Reshaping a minibinder against an iron-molybdenum cofactor biosynthesis protein

The starting design is a helical minibinder of 94 residues, set against a dinitrogenase iron-molybdenum cofactor biosynthesis domain-containing protein.

Target sequence: MRVAIPAEDDRGIKSNVSKHFGRSRYFVFVDIEGEDVKNVEVVEVPFEEHGPGDLPNFIKDHGAKIVLTYGIGRRAIEYFNSLGISVVTGVYGRISDVIKAFIGGKLKIDYDWKEKIEKEH

Starting design: SKEKIAKDLIKLVKKHLEDTESTLEDFIEALEEFMKKNDNKALYYVKYVLITKFQVFKEEFKENKGKSEEVLQKIREKYFAIMSAQIIDIVVNN

Modelled complex:
Amino acid sequence: MRVAIPAEDDRGIKSNVSKHFGRSRYFVFVDIEGEDVKNVEVVEVPFEEHGPGDLPNFIKDHGAKIVLTYGIGRRAIEYFNSLGISVVTGVYGRISDVIKAFIGGKLKIDYDWKEKIEKEH
Amino acid sequence: SKEKIAKDLIKLVKKHLEDTESTLEDFIEALEEFMKKNDNKALYYVKYVLITKFQVFKEEFKENKGKSEEVLQKIREKYFAIMSAQIIDIVVNN
């Protein structure tokens, strides 16, 4: 199973989860089998301007089945639904820690992420 | 079996979508209890996916509060279909 995570910078698993899915310039793709990480890939988004379907299609083209993100817009969630890609929201922190916690079923979720993003505006 | 686990999890999801008083906290607790009874690693992944979708469901349901029962039922059916497909994809097809 392949998982996609928006990253704040190009440092791969040493980066933090980006707070804003739609503005992320880097994505970490992780191949997981059971409790094992089989592969990690860091990809720079190949476009600067995009509509609400462009990032979802980019992620589908890289074979991801699950997206772990902090924030995301409703329209992007709907595009992911149509592509058969699942989304987990409220995910934060260092990507290496997030991957370990996700595999172990101990992922920390900020259930108030939407309110926090709106207040930061 | 993984098919039985998926069927039982789908029933749990349906129950919480149909219960207007069910909160996100109630749903999370129910998922955690389900996981204690079922030794399957796919449940770790699907739990987070279902929690996210239930949260979106509650938001859409709240936005449409006061509309007809037909509209509210269509919202429940929409999320039931999505969440059932997620369970089958992750738990059965994993």

The binder meets the target mostly through its third helix. Along it, K41 pairs with the target's E35, Y44 and Y45 lie near a target helix and the loop that follows, and Y48 reaches between that loop and a strand. Binder V49 and T52 rest on the strand, while E59 and E63 face the target's R74. From the binder's second helix, L24 and I28 touch target Y111.

No affinity has been measured here: the structures and outcomes are all computed predictions. Each design is made from, and compared with, the best so far, called the baseline. Mutations always refer to the binder.

Is predicted binding worse or better with E63F?

Result: Worse. Binder E63 forms a salt bridge with target R74, whereas phenylalanine finds no lasting contact. The arginine also loses binder E59 and pairs with E60 instead. This charged spot seems to suit a polar partner better than an aromatic ring.

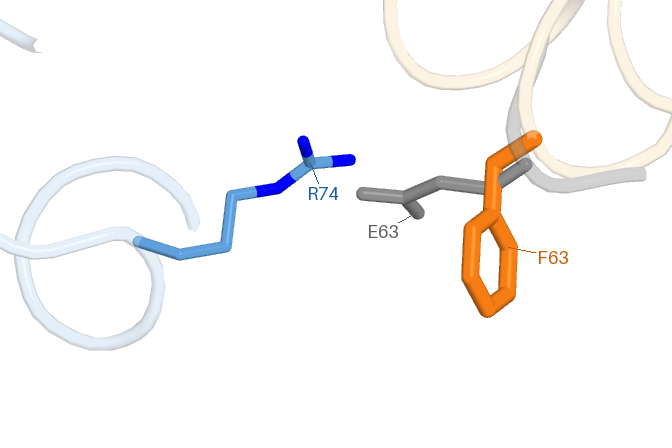
E63F beside target R74, with the old side chain in gray, the new one in orange and target residues in blue. Dashes in these pictures mark polar contacts in a single prediction; the description keeps to bonds found in a majority of the models.

Y45F: good idea or bad idea for predicted binding?

Result: Neither, really. Modelled binding holds steady. Removing the hydroxyl costs a hydrogen bond to the backbone of target G34, but the ring still rests against target M1 and F102. That bond appears dispensable. The starting design remains the baseline.

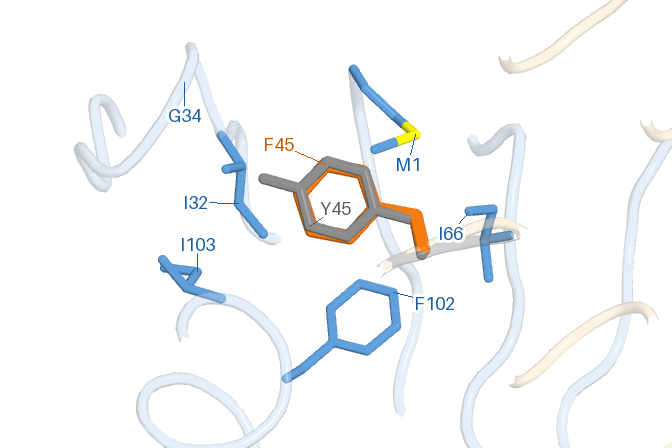
Y45F among target residues including M1, G34 and F102.

Is the Y45P variant a weaker or stronger partner for the target?

Result: Stronger, the prediction says, and Y45P joins the baseline. Proline keeps the nonpolar contact with target M1 and F102 and gives up the bond to G34. Phenylalanine does the same with no benefit, so the contacts don't explain the gain. Proline's compact shape or its constraint on the backbone may help.

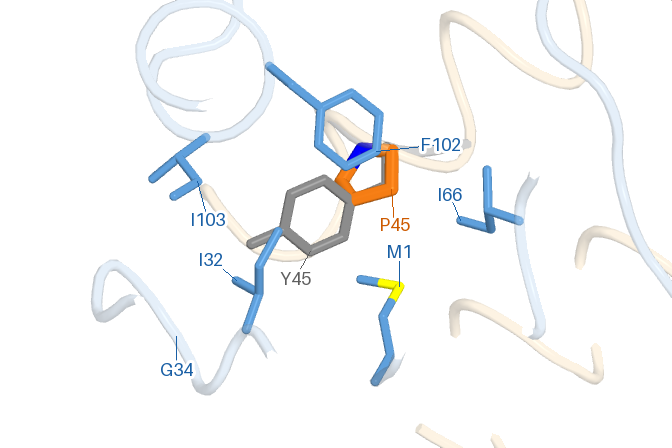
Y45P with target M1, G34, F102 and their neighbors.

Does Y48L+Q55E+E59Q do anything to predicted binding?

Result: Yes, it weakens it greatly, and the binder can no longer be placed reliably. In the baseline, Y48 nestles among target V88, F102, G105, L107 and I109 and hydrogen-bonds to the backbone from G105 to L107. Binder Q55 bonds to the backbone of target Y111, and E59 pairs with target R74 and K114. Losing the well-embedded ring is a plausible cause, but the mutations arrive together.

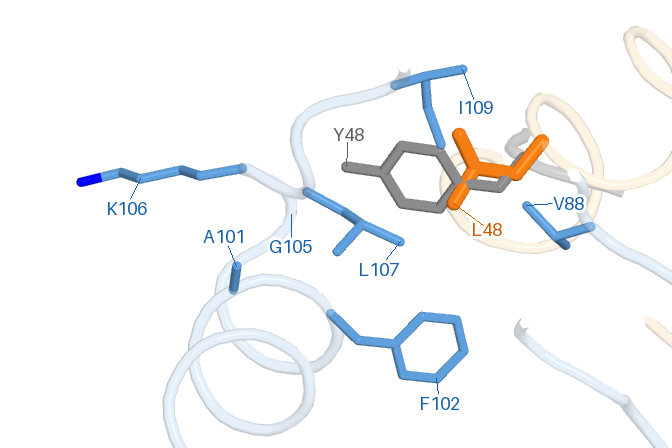
Y48L with target V88, F102 and nearby loop residues including L107.

Does predicted binding get worse or better with I28Y+K41H+Y44G?

Result: Worse. On the binder, Y28 only grazes target Y111, where isoleucine sat snugly. H41 touches target G34 in place of the salt bridge to E35, and G44 has no side chain to lay over target G104 and G105. New contacts elsewhere, such as binder I90 against target I66, apparently can't offset these losses.

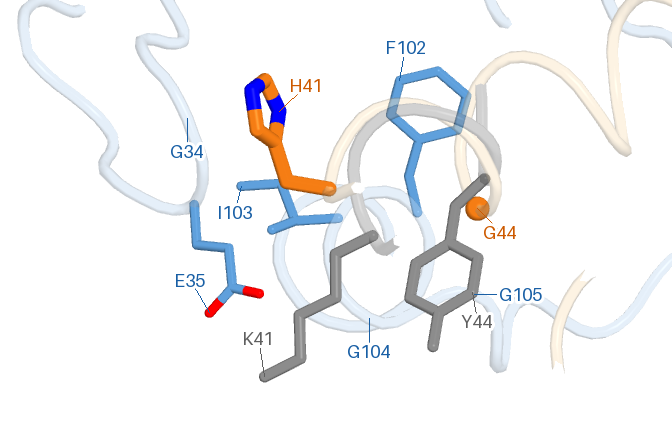
Y44G and K41H near target G34, E35 and the stretch from F102 to G105.

Is Y44H a good or bad idea for predicted binding?

Result: Neither; it stays about level, and the baseline keeps tyrosine. Histidine still covers target G104 and G105 and adds hydrogen bonds to the backbone of I103 and G105. Binder K47 also reaches that G105 backbone. Glycines leave a flat surface that either ring can plausibly cover, and the extra bonds bring no evident reward.

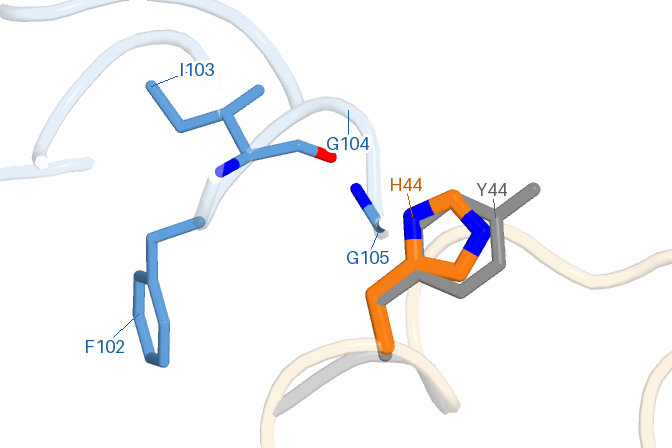
Y44H beside target F102, I103, G104 and G105.

Does I28R+Y44E+D89Q make a weaker or stronger partner?

Result: Much weaker, going by the prediction. The binder shifts on the target. Its R28 leaves target Y111 and merely brushes N81, E44 has no consistent partner, and Q89 trades a salt bridge with target K65 for the backbone of K106. Binder E59 also loses target K114. Putting charges on two formerly uncharged contacts may be what dislodges the pose, though no mutation is isolated.

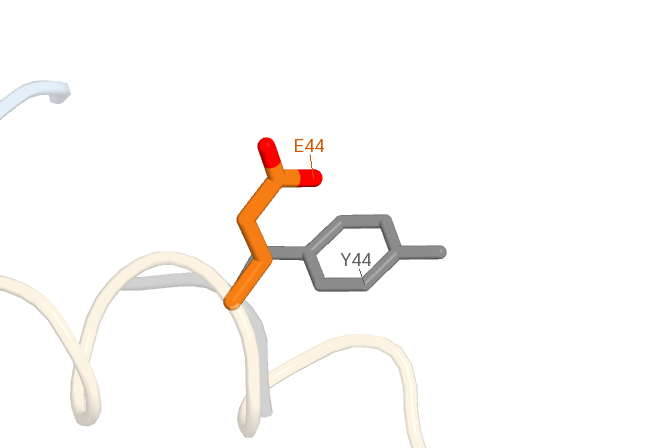
Y44E, with the old binder laid onto the new pose and no target residue near enough to draw.

Does V49K change predicted binding at all?

Result: Yes, it weakens it drastically, leaving no trustworthy pose. Binder V49 fits against target I66 and S86, on the target's strands. Lysine is long and its charge needs water or a partner, so it probably can't be accommodated in this close, uncharged spot. Target K65 nearby may add repulsion.

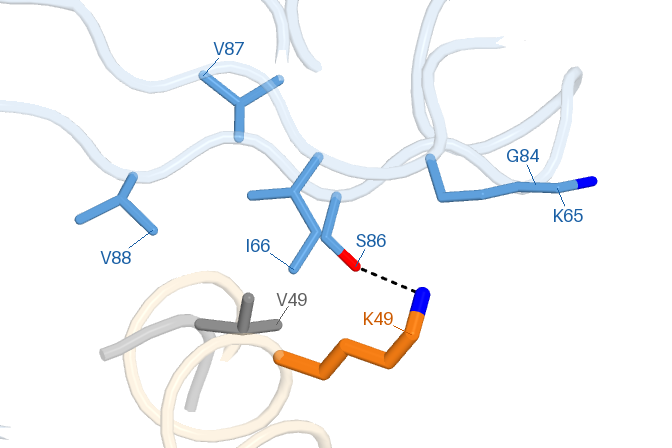
V49K with target K65, I66, G84 and the strand from S86 to V88.

Is binding expected to be worse or better with Y48V+Q55I+Q86L?

Result: Far worse, with no dependable placement of the binder. Valine lacks the reach of Y48 toward target F102 and L107. Isoleucine can't make the side-chain bond from binder Q55 to target Y111, while binder Q86 had only a glancing contact with target S86. Both designs that shrink Y48 to an aliphatic residue lose their pose, which is suggestive, but both also change Q55.

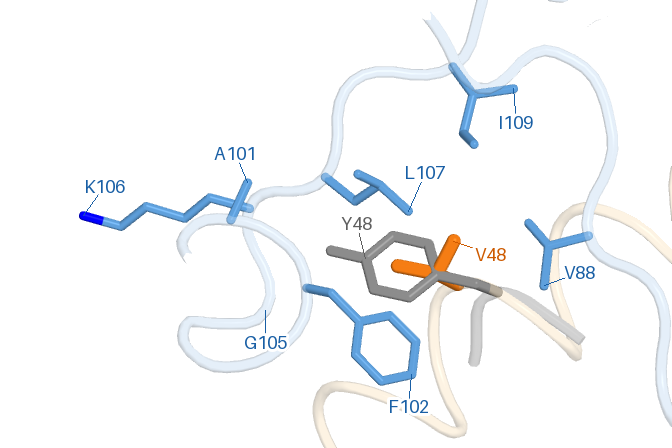
Y48V among target residues including V88, F102, L107 and I109.

T52G: good idea or bad idea for modelled affinity?

Result: Bad idea; predicted binding drops sharply. Binder T52 lies along target V87, V88 and T89 and hydrogen-bonds to the T89 backbone. Glycine holds on to none of this. Threonine offers a methyl for packing and a hydroxyl for bonding, which seems well matched to this strand, and glycine may also loosen the helix.

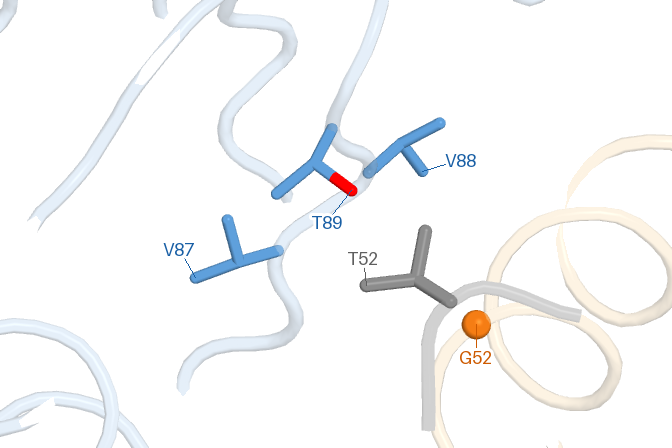
T52G against target V87, V88 and T89.

Is the K41R variant a weaker or stronger partner?

Result: Apparently neither, as modelled, so lysine stays. Arginine preserves the salt bridge with target E35 and adds a hydrogen bond to the backbone of target I103. Either positive side chain seems to serve.

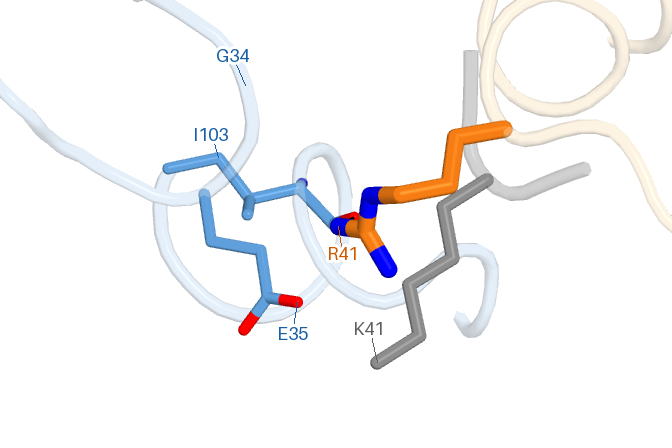
K41R near target G34, E35 and I103.

Does K53R+Q55E+E63D do anything to predicted binding?

Result: Not really, and the baseline stands. Binder R53 swaps a hydrogen bond with target N81 for a salt bridge with E78. Binder E55 loses the backbone bond to target Y111, from which I51 also slips away, while D63 keeps the pairing with target R74. Gains and losses may cancel. Since Q55E is tolerated here, it looks a less likely culprit in Y48L+Q55E+E59Q.

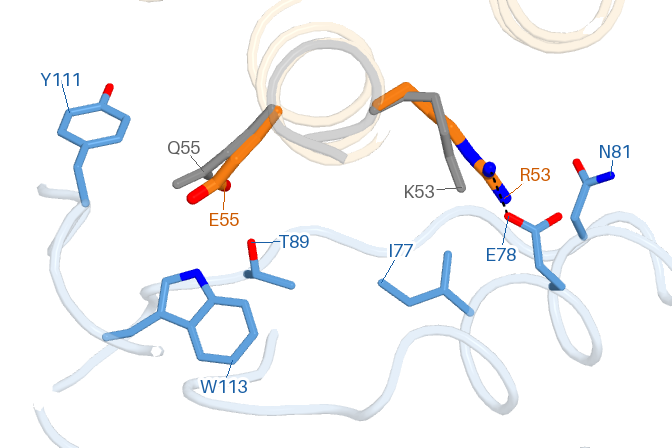
Q55E and K53R with target residues including E78, N81, T89 and Y111.

Is predicted binding worse or better with K41R+Y44Q+V49I?

Result: Worse. Binder R41 still pairs with target E35, but Q44 covers only G105 of the target's glycine pair. Binder I49 keeps target I66 and S86, while K53 loses its bond to target N81. K41R is neutral alone, so suspicion falls on the missing ring at 44 or the added bulk at 49.

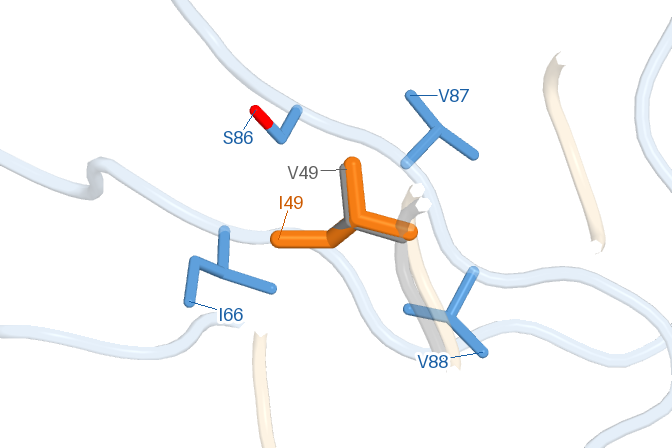
V49I beside target I66, S86, V87 and V88.

Is Y44K+T52S+F80L a good or bad idea for binding?

Result: Bad idea; computed affinity falls. Binder K44 still lies over target G104 and G105 and gains a salt bridge to E35, but K41 loses its own, so the pairing merely changes hands. Binder S52 retains the bond to the target's T89 backbone, yet of the strand's residues it fits closely only against V88. The missing methyl may matter. Position 80 has no regular target contact before or after.

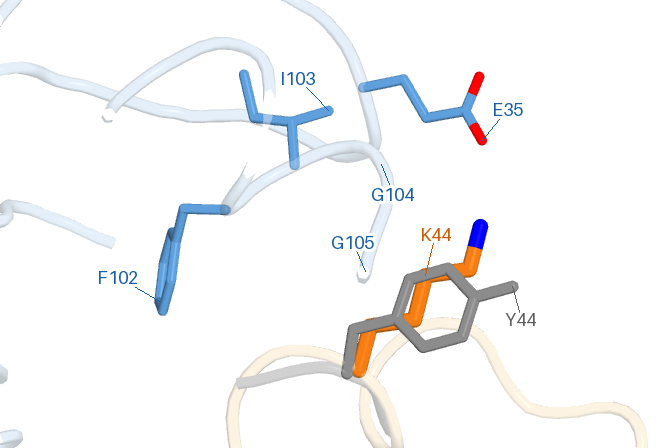
Y44K with target E35 and the stretch from F102 to G105.

Is K11E+K53Q+F80L a weaker or stronger partner for the target?

Result: Stronger, by prediction, and all three mutations enter the baseline. Binder Q53 bonds to target N81 as lysine did, and positions 11 and 80 stay out of steady contact. The surroundings adjust: binder K47 bonds to the target's G105 backbone, V56 meets target R74, and Q86 bonds to target N81. Meanwhile binder Y48 loses target I109 and Q55 loses its bond to Y111. The helices may be settling differently, but no single mutation can take the credit.

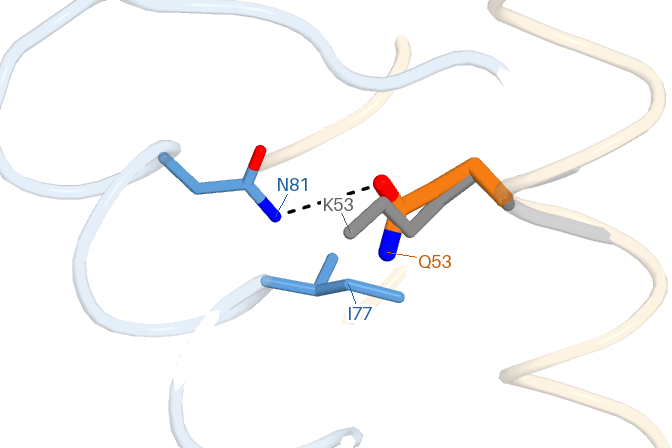
K53Q near target I77 and N81.

Does V49L+T52V+Q86Y affect predicted binding at all?

Result: Yes, it weakens it severely. Binder L49 moves off target I66 to lie along S86, V87 and V88. Binder V52, shaped like threonine but without the hydroxyl, loses the bond to the target's T89 backbone and only skims the strand. Binder Y86 bonds to target N81 and leans on S86, while Q53 loses N81. The disturbed fit at 49 and 52 is a likely cause.

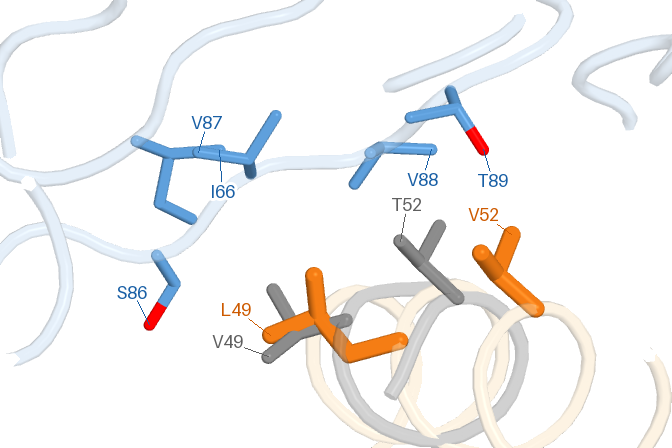
V49L and T52V with target I66 and the strand from S86 to T89.

Is modelled binding worse or better with Q55N+E63Q+D89Q?

Result: Neither; it is about unchanged, and the baseline stays. Binder N55 drops an already faint contact. Q63 holds target R74 by a hydrogen bond instead of a salt bridge, and Q89 leaves target K65 for the backbone of G84. Binder Y48 regains target I109 and I90 meets I66, while Q86 loses N81. The salt bridges at 63 and 89 look replaceable by neutral polar contacts, at least in this combination.

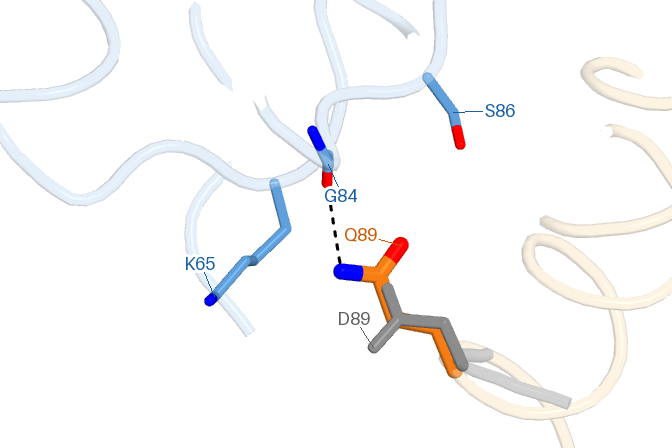
D89Q near target K65, G84 and S86.

I28L+Y48F+N94Q: good idea or bad idea for predicted binding?

Result: Neither, really. It holds steady, so these mutations aren't kept. Binder L28 stays against target Y111, and Q94 makes fuller contact with target M1 than asparagine did. Binder F48 loses the hydrogen bonds to the target's loop backbone but remains among V88, F102, G105 and L107. This suggests the ring matters more than its hydroxyl, although the other mutations could mask a cost.

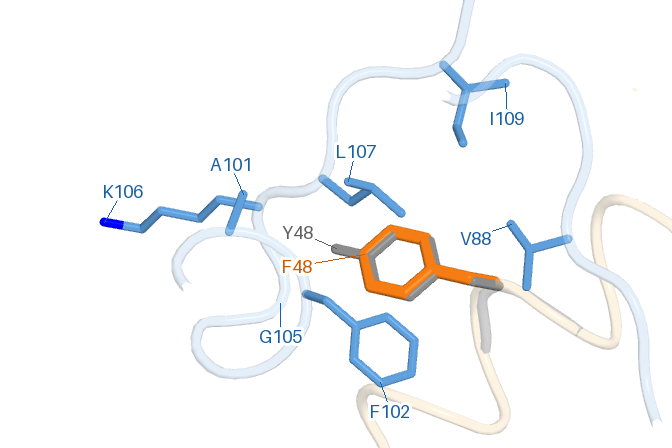
Y48F among target residues including V88, F102, G105 and L107.

The best design overall carries K11E+Y45P+K53Q+F80L. It is predicted to bind far better than the start, with a confidently modelled interface.

Final design: SKEKIAKDLIELVKKHLEDTESTLEDFIEALEEFMKKNDNKALYPVKYVLITQFQVFKEEFKENKGKSEEVLQKIREKYLAIMSAQIIDIVVNN

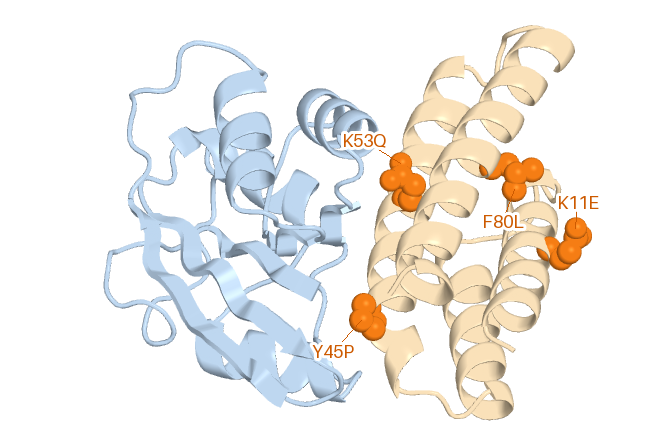
The whole final complex, with the target in pale blue, the binder in pale orange and side chains that differ from the start as orange spheres.

For this target, the predictions favor a closely fitted core on the binder's third helix. They point to an aromatic ring at 48, between target V88, F102 and L107, a small nonpolar valine at 49 against target I66 and S86, and threonine at 52 to both touch the strand and bond to its backbone. Proline is preferred at 45, and a tyrosine or histidine ring at 44 suits the target's glycine pair.

Around that core, the predictions allow more freedom: isoleucine or leucine at 28 against target Y111, lysine or arginine at 41 for target E35, and an acidic or amide side chain at 63 for target R74. Glutamine at 53, facing target N81, is favored as part of a set with binder E11 and L80.

They argue most directly against lysine at 49, glycine at 52 and phenylalanine at 63. Designs that remove the ring at 44 or 48, enlarge 49 or otherwise replace T52 also fare worse, though always alongside other mutations. Extra hydrogen bonds at the rim earn little in these models, so the fit of the core comes first.